# Fitting a nanobody to a phage tail assembly chaperone-like protein

This site mixes greasy aromatic side chains with charges of both signs, spread over helices, strands and loops. A binder must cover the oily patches without leaving buried polar groups unpaired. The target is a phage tail assembly chaperone-like domain-containing protein from Candidatus Lambdaproteobacteria bacterium RIFOXYD2_FULL_50_16, possibly just one domain of it.

Target sequence: MYKKQIFDDSVIRLDDHTFIPADPANRDWQTYQAWLAEGNQPEPAETDTQKQARLLGYLKTRRNRLLAESDPMVLPDFPGGVTQATLAYRQVLRDLPARFNSLASLEALTETDWPQRP

Starting nanobody: QVQLVESGGGSVQAGGSLRLSCAASGYTSGTYIVGWFRQAPGKEREGVAALDSFDGTTYYADSVKGRFTVSLDNAKNTVYLQMNSLKPEDTALYYCAAEFVVYSSEYPGERKVYWGQGTQVTVSA

All structures and binding effects here are computational predictions, not measurements. Numbering runs sequentially along each chain, without an antibody scheme. Each candidate is compared with the working design, the best so far, and every replacement is in the binder.

## Serine 105 to glycine

Problem: True or false: serine 105 to glycine is predicted to cost some binding.

Solution: True, predicted binding falls, and the replacement is dropped. Ser105, in the CDR3 loop, only grazes target Tyr58, and the candidate has no reliable pose. Glycine may make the loop too flexible.

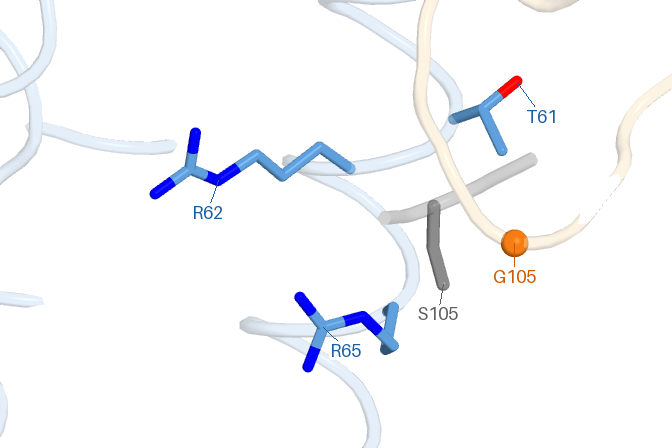
Serine 105 to glycine, overlaid on the earlier pose near target Thr61, Arg62 and Arg65, with the old side chain gray, the new orange and target residues blue. Each close-up shows one of several predicted models, with close polar atoms joined by dashes; some don't hold up in repeat predictions, and the text doesn't count them.

## Valine 34 to alanine, tyrosine 103 to aspartate

Problem: Should I prioritize this pair when choosing binders to make?

Solution: Yes, predicted binding rises, and both enter the working design. In CDR3, Tyr103 lies against target Gly57, Tyr58 and Thr61; Asp103 instead meets target Arg62 and forms a salt bridge with Arg65. CDR1 position 34 skims target Phe7 either way. An acid plausibly suits the arginines, but neither replacement is tested alone.

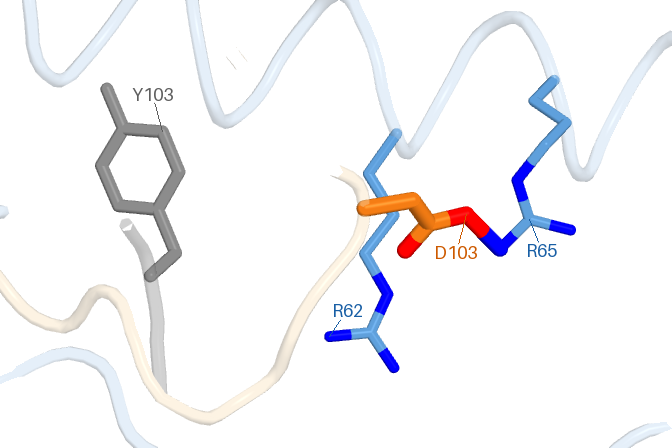
Tyrosine 103 to aspartate near target Arg62 and Arg65, with the old binder overlaid on the new pose.

## Arginine 111 to leucine

Problem: Is arginine 111 to leucine a predicted gain-of-binding variant?

Solution: No, predicted binding is about neutral, so arginine stays. In CDR3, Arg111 packs against target Ile6, Glu46 and Arg54, pairing with the glutamate's charge. Leucine keeps only the Arg54 contact. Relief from two neighboring positive charges may offset the lost salt bridge.

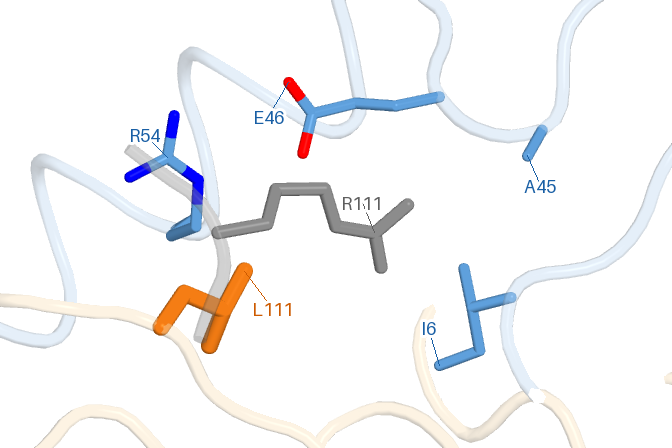
Arginine 111 to leucine beside target Ile6, Glu46 and Arg54.

## Glycine 35 to valine, aspartate 103 to glutamine

Problem: Pick the word for this candidate's predicted binding: stronger or weaker?

Solution: Much weaker in the prediction, and neither is kept. No dependable pose emerges. Glutamine lacks the charge that pairs Asp103 with target Arg65, while valine adds bulk where CDR1's Gly35 brushes target Phe7. Either could be responsible.

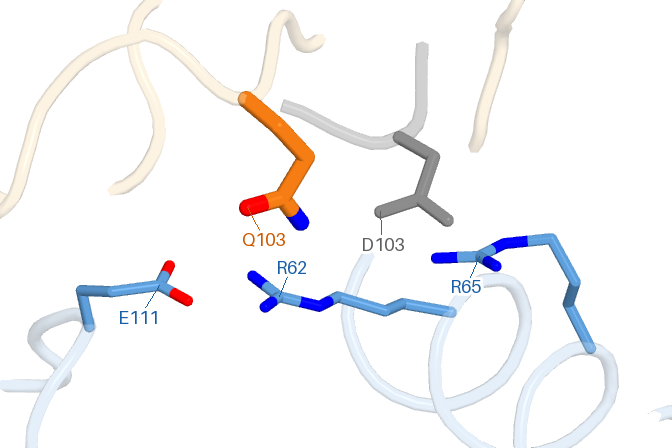
Aspartate 103 to glutamine, overlaid on the earlier pose near target Arg62 and Arg65.

## Arginine 111 to lysine

Problem: Say whether arginine 111 to lysine raises predicted binding.

Solution: It doesn't; it lowers it, so arginine stays. Lysine keeps the salt bridge to target Glu46 and the like-charge encounter with Arg54, but no longer packs against Ile6 or Glu46. It may retain arginine's repulsion with less of its compensating fit.

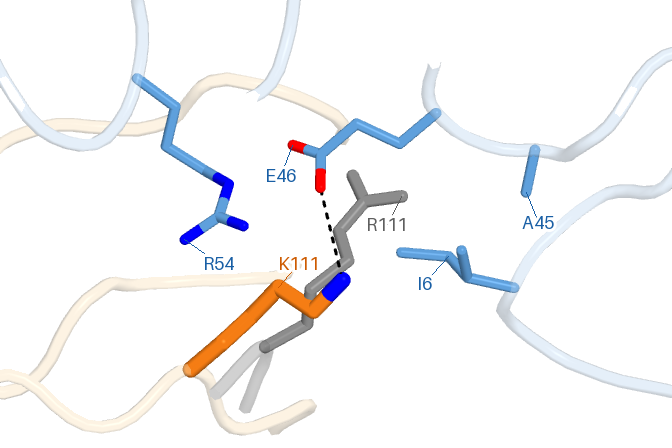
Arginine 111 to lysine beside target Ile6, Glu46 and Arg54.

## Valine 101 to methionine, serine 105 to tyrosine

Problem: True or false: this pair is expected to cost some binding.

Solution: False; predicted binding is retained, though neither is adopted. In CDR3, Met101 touches target Tyr58 and Thr61 just as valine does. Ser105 grazes target Arg62 and Glu111, while tyrosine finds no lasting partner. The added bulk appears to buy nothing.

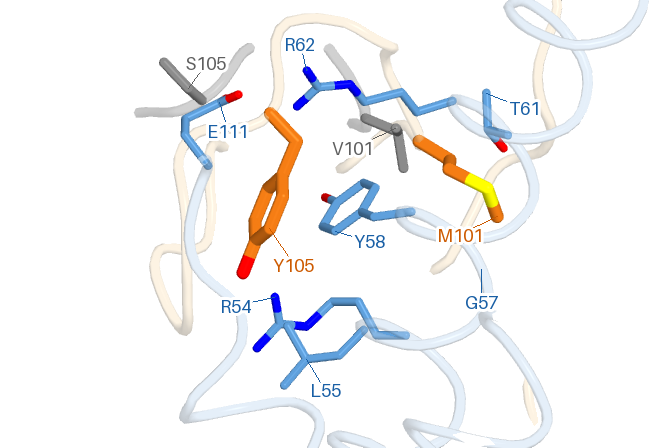
Valine 101 to methionine and serine 105 to tyrosine near target Tyr58, Thr61 and Arg62.

## Phenylalanine 54 to leucine, tyrosine 59 to leucine

Problem: Should I prioritize making this candidate?

Solution: No, predicted binding falls sharply, and both are discarded. In CDR2, Phe54 rests on target helix residues Thr49, Gln50 and Ala53, and Tyr59 on target strand residues Ile12, His17 and Phe19. The candidate cannot be placed reliably. Leucine may cover too little surface at either position or both.

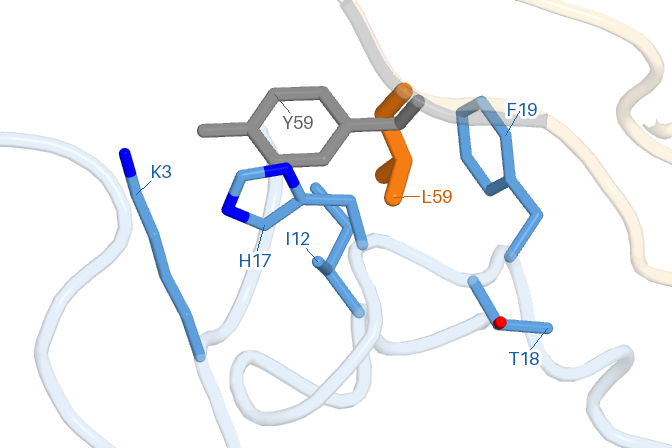
Tyrosine 59 to leucine, overlaid on the earlier pose near target Ile12, His17 and Phe19.

## Aspartate 52 to glutamate

Problem: Should aspartate 52 to glutamate be considered a gain-of-binding variant?

Solution: Yes, it gains predicted binding and joins the working design. CDR2's Asp52 forms a salt bridge with target Lys3. Glutamate preserves it and adds a hydrogen bond to target Gln50, probably because one extra methylene brings both within reach.

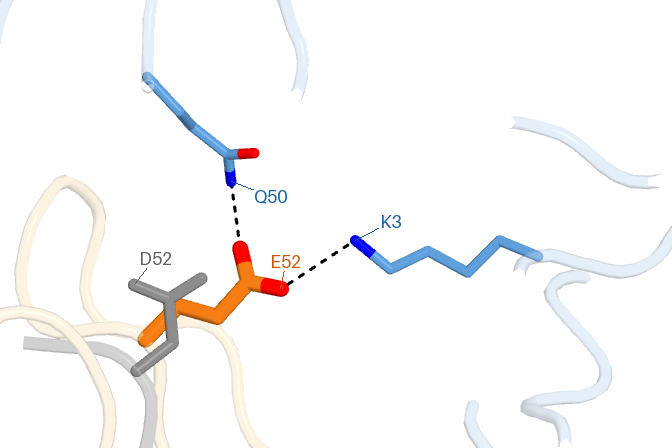
Aspartate 52 to glutamate beside target Lys3 and Gln50.

## Serine 53 to alanine, arginine 111 to leucine

Problem: Is this candidate's predicted binding stronger or weaker?

Solution: Weaker, so neither is carried forward. CDR2 position 53 has no persistent target contact either way. Leu111 keeps arginine's packing against target Ile6, Glu46 and Arg54 but loses the salt bridge. Leucine alone is neutral in an earlier background, so the cause is unresolved.

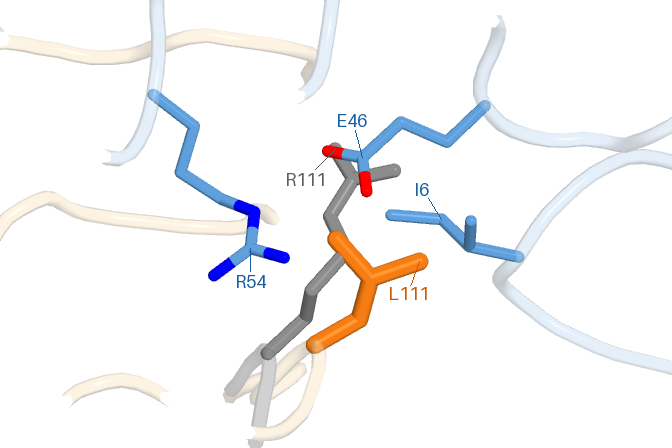
Arginine 111 to leucine with target Ile6, Glu46 and Arg54.

## Glutamate 52 to serine

Problem: Say whether glutamate 52 to serine raises predicted binding.

Solution: It doesn't; it lowers it greatly, and glutamate stays. The salt bridge to target Lys3 and hydrogen bond to Gln50 both vanish. Serine seems too short, as well as uncharged, to replace them.

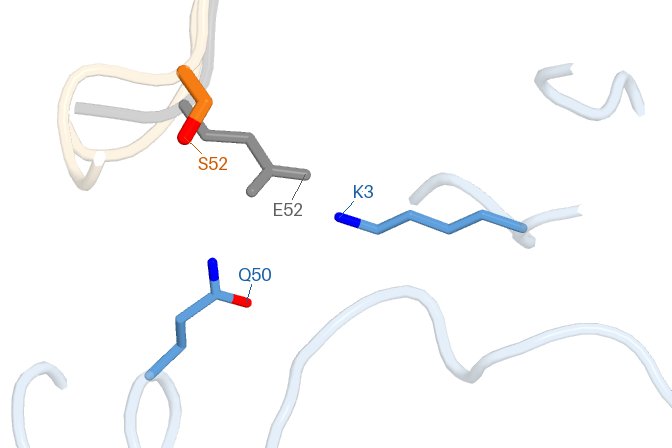
Glutamate 52 to serine beside target Lys3 and Gln50.

## Glycine 35 to aspartate, aspartate 103 to serine

Problem: True or false: this pair is predicted to cost some binding.

Solution: True, much predicted binding is lost, and both are rejected. No trustworthy pose remains. Serine removes the charge facing target Arg65, and aspartate introduces one near the oily target Phe7. Again these positions change together, so their effects cannot be separated.

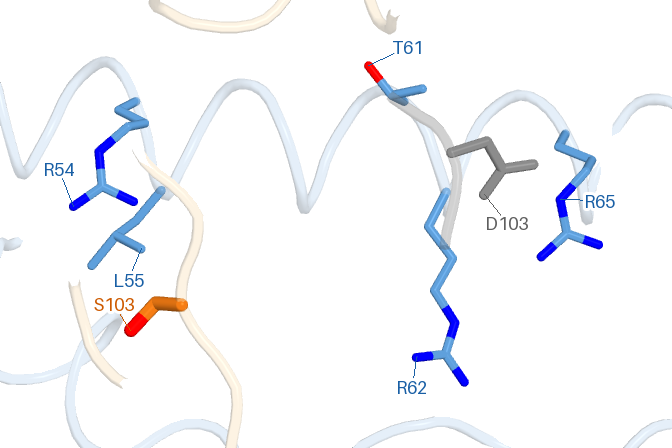
Aspartate 103 to serine, overlaid on the earlier pose near target Arg62 and Arg65.

## Glutamate 52 to valine

Problem: Should I prioritize glutamate 52 to valine?

Solution: No, predicted binding falls, so glutamate remains. Valine merely brushes target Gln50 and cannot form glutamate's hydrogen bond or its salt bridge to target Lys3. Together with the aspartate and serine results, this suggests that charge and reach both matter.

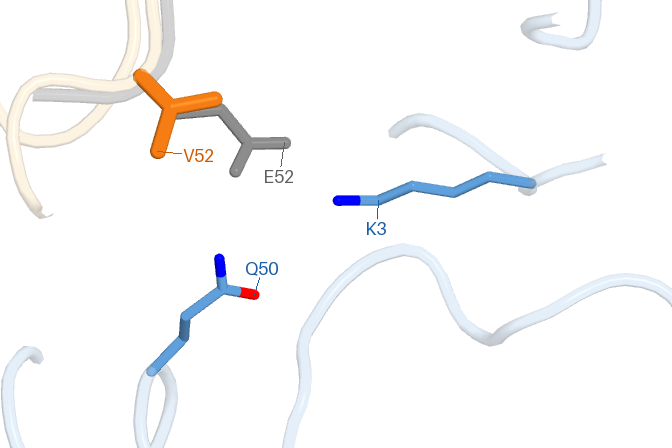
Glutamate 52 to valine beside target Lys3 and Gln50.

## Tyrosine 32 to arginine

Problem: Is tyrosine 32 to arginine a predicted gain-of-binding variant?

Solution: No, it loses predicted binding and is set aside. CDR1's Tyr32 packs against target Arg54 and Tyr58 and hydrogen-bonds to the Arg54 backbone. Arginine instead bonds to the backbone of target Ala45 and approaches Lys3. Lost ring packing and charge repulsion are likely costs.

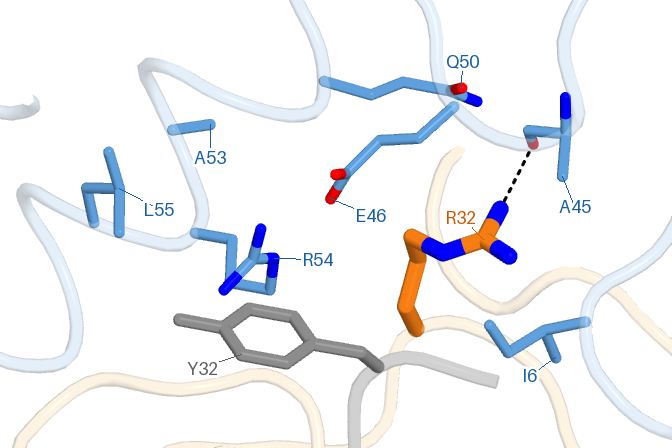
Tyrosine 32 to arginine near target Ala45, Glu46, Gln50 and Arg54.

## Valine 101 to isoleucine

Problem: With valine 101 to isoleucine, is predicted binding stronger or weaker?

Solution: Much stronger, and this becomes the working design. Valine touches target Tyr58 and Thr61; isoleucine lies along target Arg54, Gly57 and Tyr58. Binder Ser104 gains a backbone-to-backbone hydrogen bond with target Tyr58, and binder Tyr32 a hydrogen bond to target Glu46. The larger branched side chain may seat the loop better on the helix.

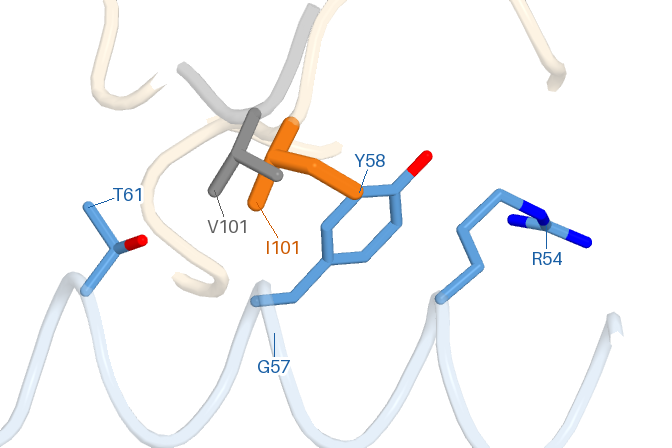
Valine 101 to isoleucine against target Arg54, Gly57, Tyr58 and Thr61.

## Phenylalanine 100 to methionine

Problem: Say whether phenylalanine 100 to methionine raises predicted binding.

Solution: It doesn't; it lowers it steeply, so phenylalanine stays. CDR3's Phe100 hardly touches target Tyr58. Met100 gains a backbone hydrogen bond there, but binder Tyr32 loses its bonds to target Glu46 and Gln50. Phenylalanine may support the loops from within.

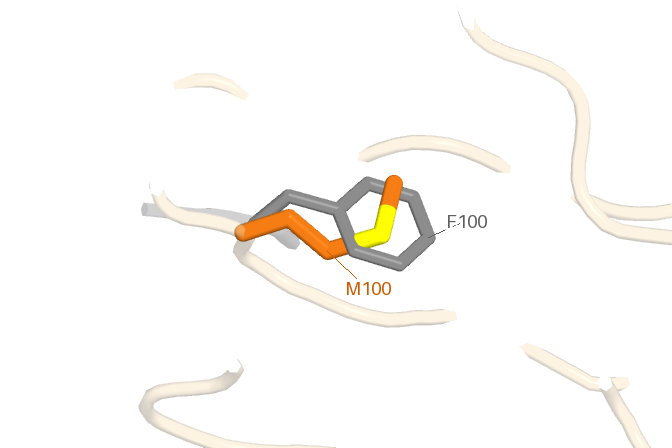
Phenylalanine 100 to methionine, with no target residue close enough to draw.

## Phenylalanine 100 to tyrosine

Problem: True or false: phenylalanine 100 to tyrosine is expected to cost some binding.

Solution: True, the predicted loss is large, and tyrosine is not kept. Both rings only skim target Tyr58, so direct contacts don't explain it. Binder Tyr32 again releases target Glu46, and binder Ile101 leaves target Arg54, suggesting that even an added hydroxyl disturbs the loops.

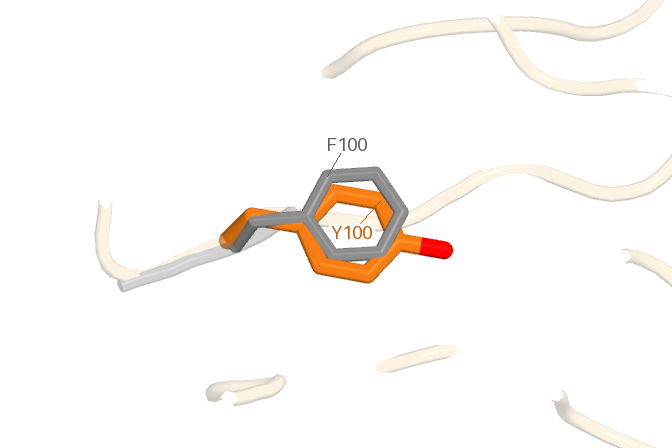
Phenylalanine 100 to tyrosine, with no target residue near enough to show.

## Arginine 111 to isoleucine

Problem: Should I prioritize arginine 111 to isoleucine?

Solution: No, predicted binding drops heavily, and arginine remains. Isoleucine gives up the packing against target Ile6 and salt bridge to Glu46, scarcely reaching Arg54. Binder Tyr32 and Glu52 also lose hydrogen bonds to the target. Given leucine's earlier neutrality, shape or the changed background may matter alongside charge.

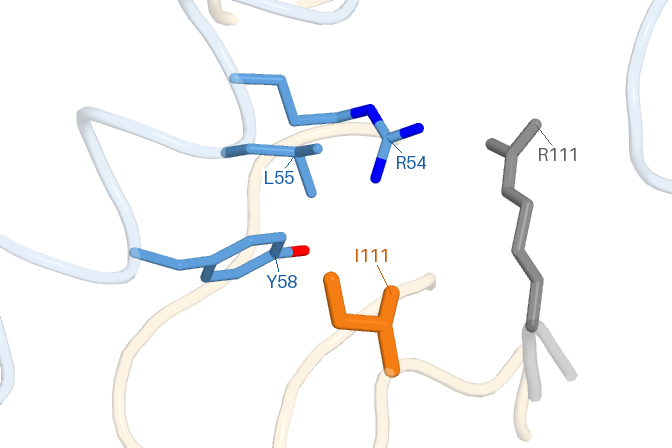
Arginine 111 to isoleucine near target Arg54, Leu55 and Tyr58, with the old binder overlaid on the new pose.

## Tyrosine 107 to asparagine

Problem: Should tyrosine 107 to asparagine be considered a gain-of-binding variant?

Solution: No, it loses much predicted binding and is rejected. CDR3's Tyr107 packs against target Tyr58, whereas asparagine makes no lasting contact. Binder Val102 and Ser104 lose their hold on that residue too, so the ring probably helps organize the loop around it.

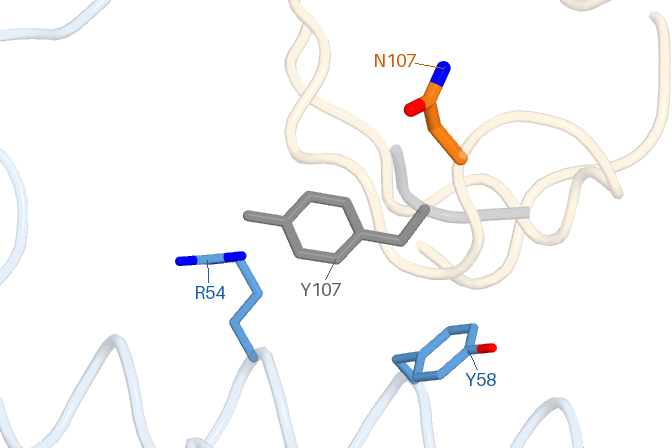
Tyrosine 107 to asparagine near target Arg54 and Tyr58.

## The resulting design and what the target wants

The best design carries valine 34 to alanine, aspartate 52 to glutamate, valine 101 to isoleucine and tyrosine 103 to aspartate. Its modelled interface is confident, and its predicted binding is far better than the start's.

Final sequence: QVQLVESGGGSVQAGGSLRLSCAASGYTSGTYIAGWFRQAPGKEREGVAALESFDGTTYYADSVKGRFTVSLDNAKNTVYLQMNSLKPEDTALYYCAAEFIVDSSEYPGERKVYWGQGTQVTVSA

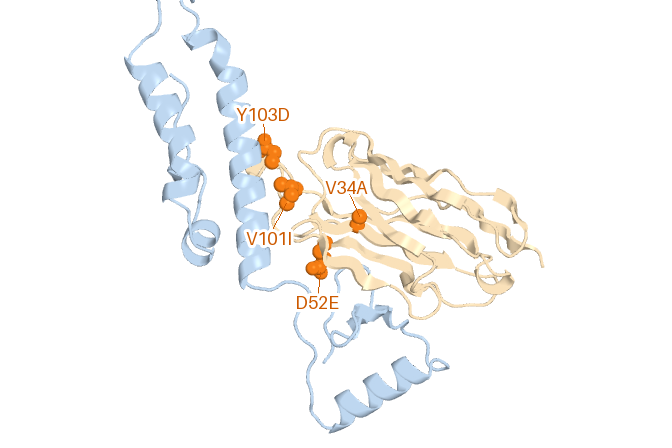
The whole final complex, with the target pale blue, the binder pale orange and side chains that differ from the start as orange spheres.

The predictions favor a long acid at binder position 52, reaching target Lys3 and Gln50, and isoleucine at 101, lying along the target helix from Arg54 to Tyr58. They favor keeping the binder's Tyr32, Phe100, Tyr107 and Arg111. Binder Asp103 facing target Arg65, Gly35, and the rings of Phe54 and Tyr59 also look worth keeping, though that evidence comes from paired replacements.

Other contacts persist in the models but go untested. Binder Ile33, Phe37, Ala97, Val113 and Trp115 surround target Phe7, while binder Tyr60 bonds backbone to backbone with target His17 and Phe19, and binder Lys65 pairs with target Asp16.

The predictions disfavor small uncharged side chains at binder position 52, arginine at 32, glycine at 105, asparagine at 107, lysine or isoleucine at 111, and even conservative replacements of Phe100, despite how little it touches the target.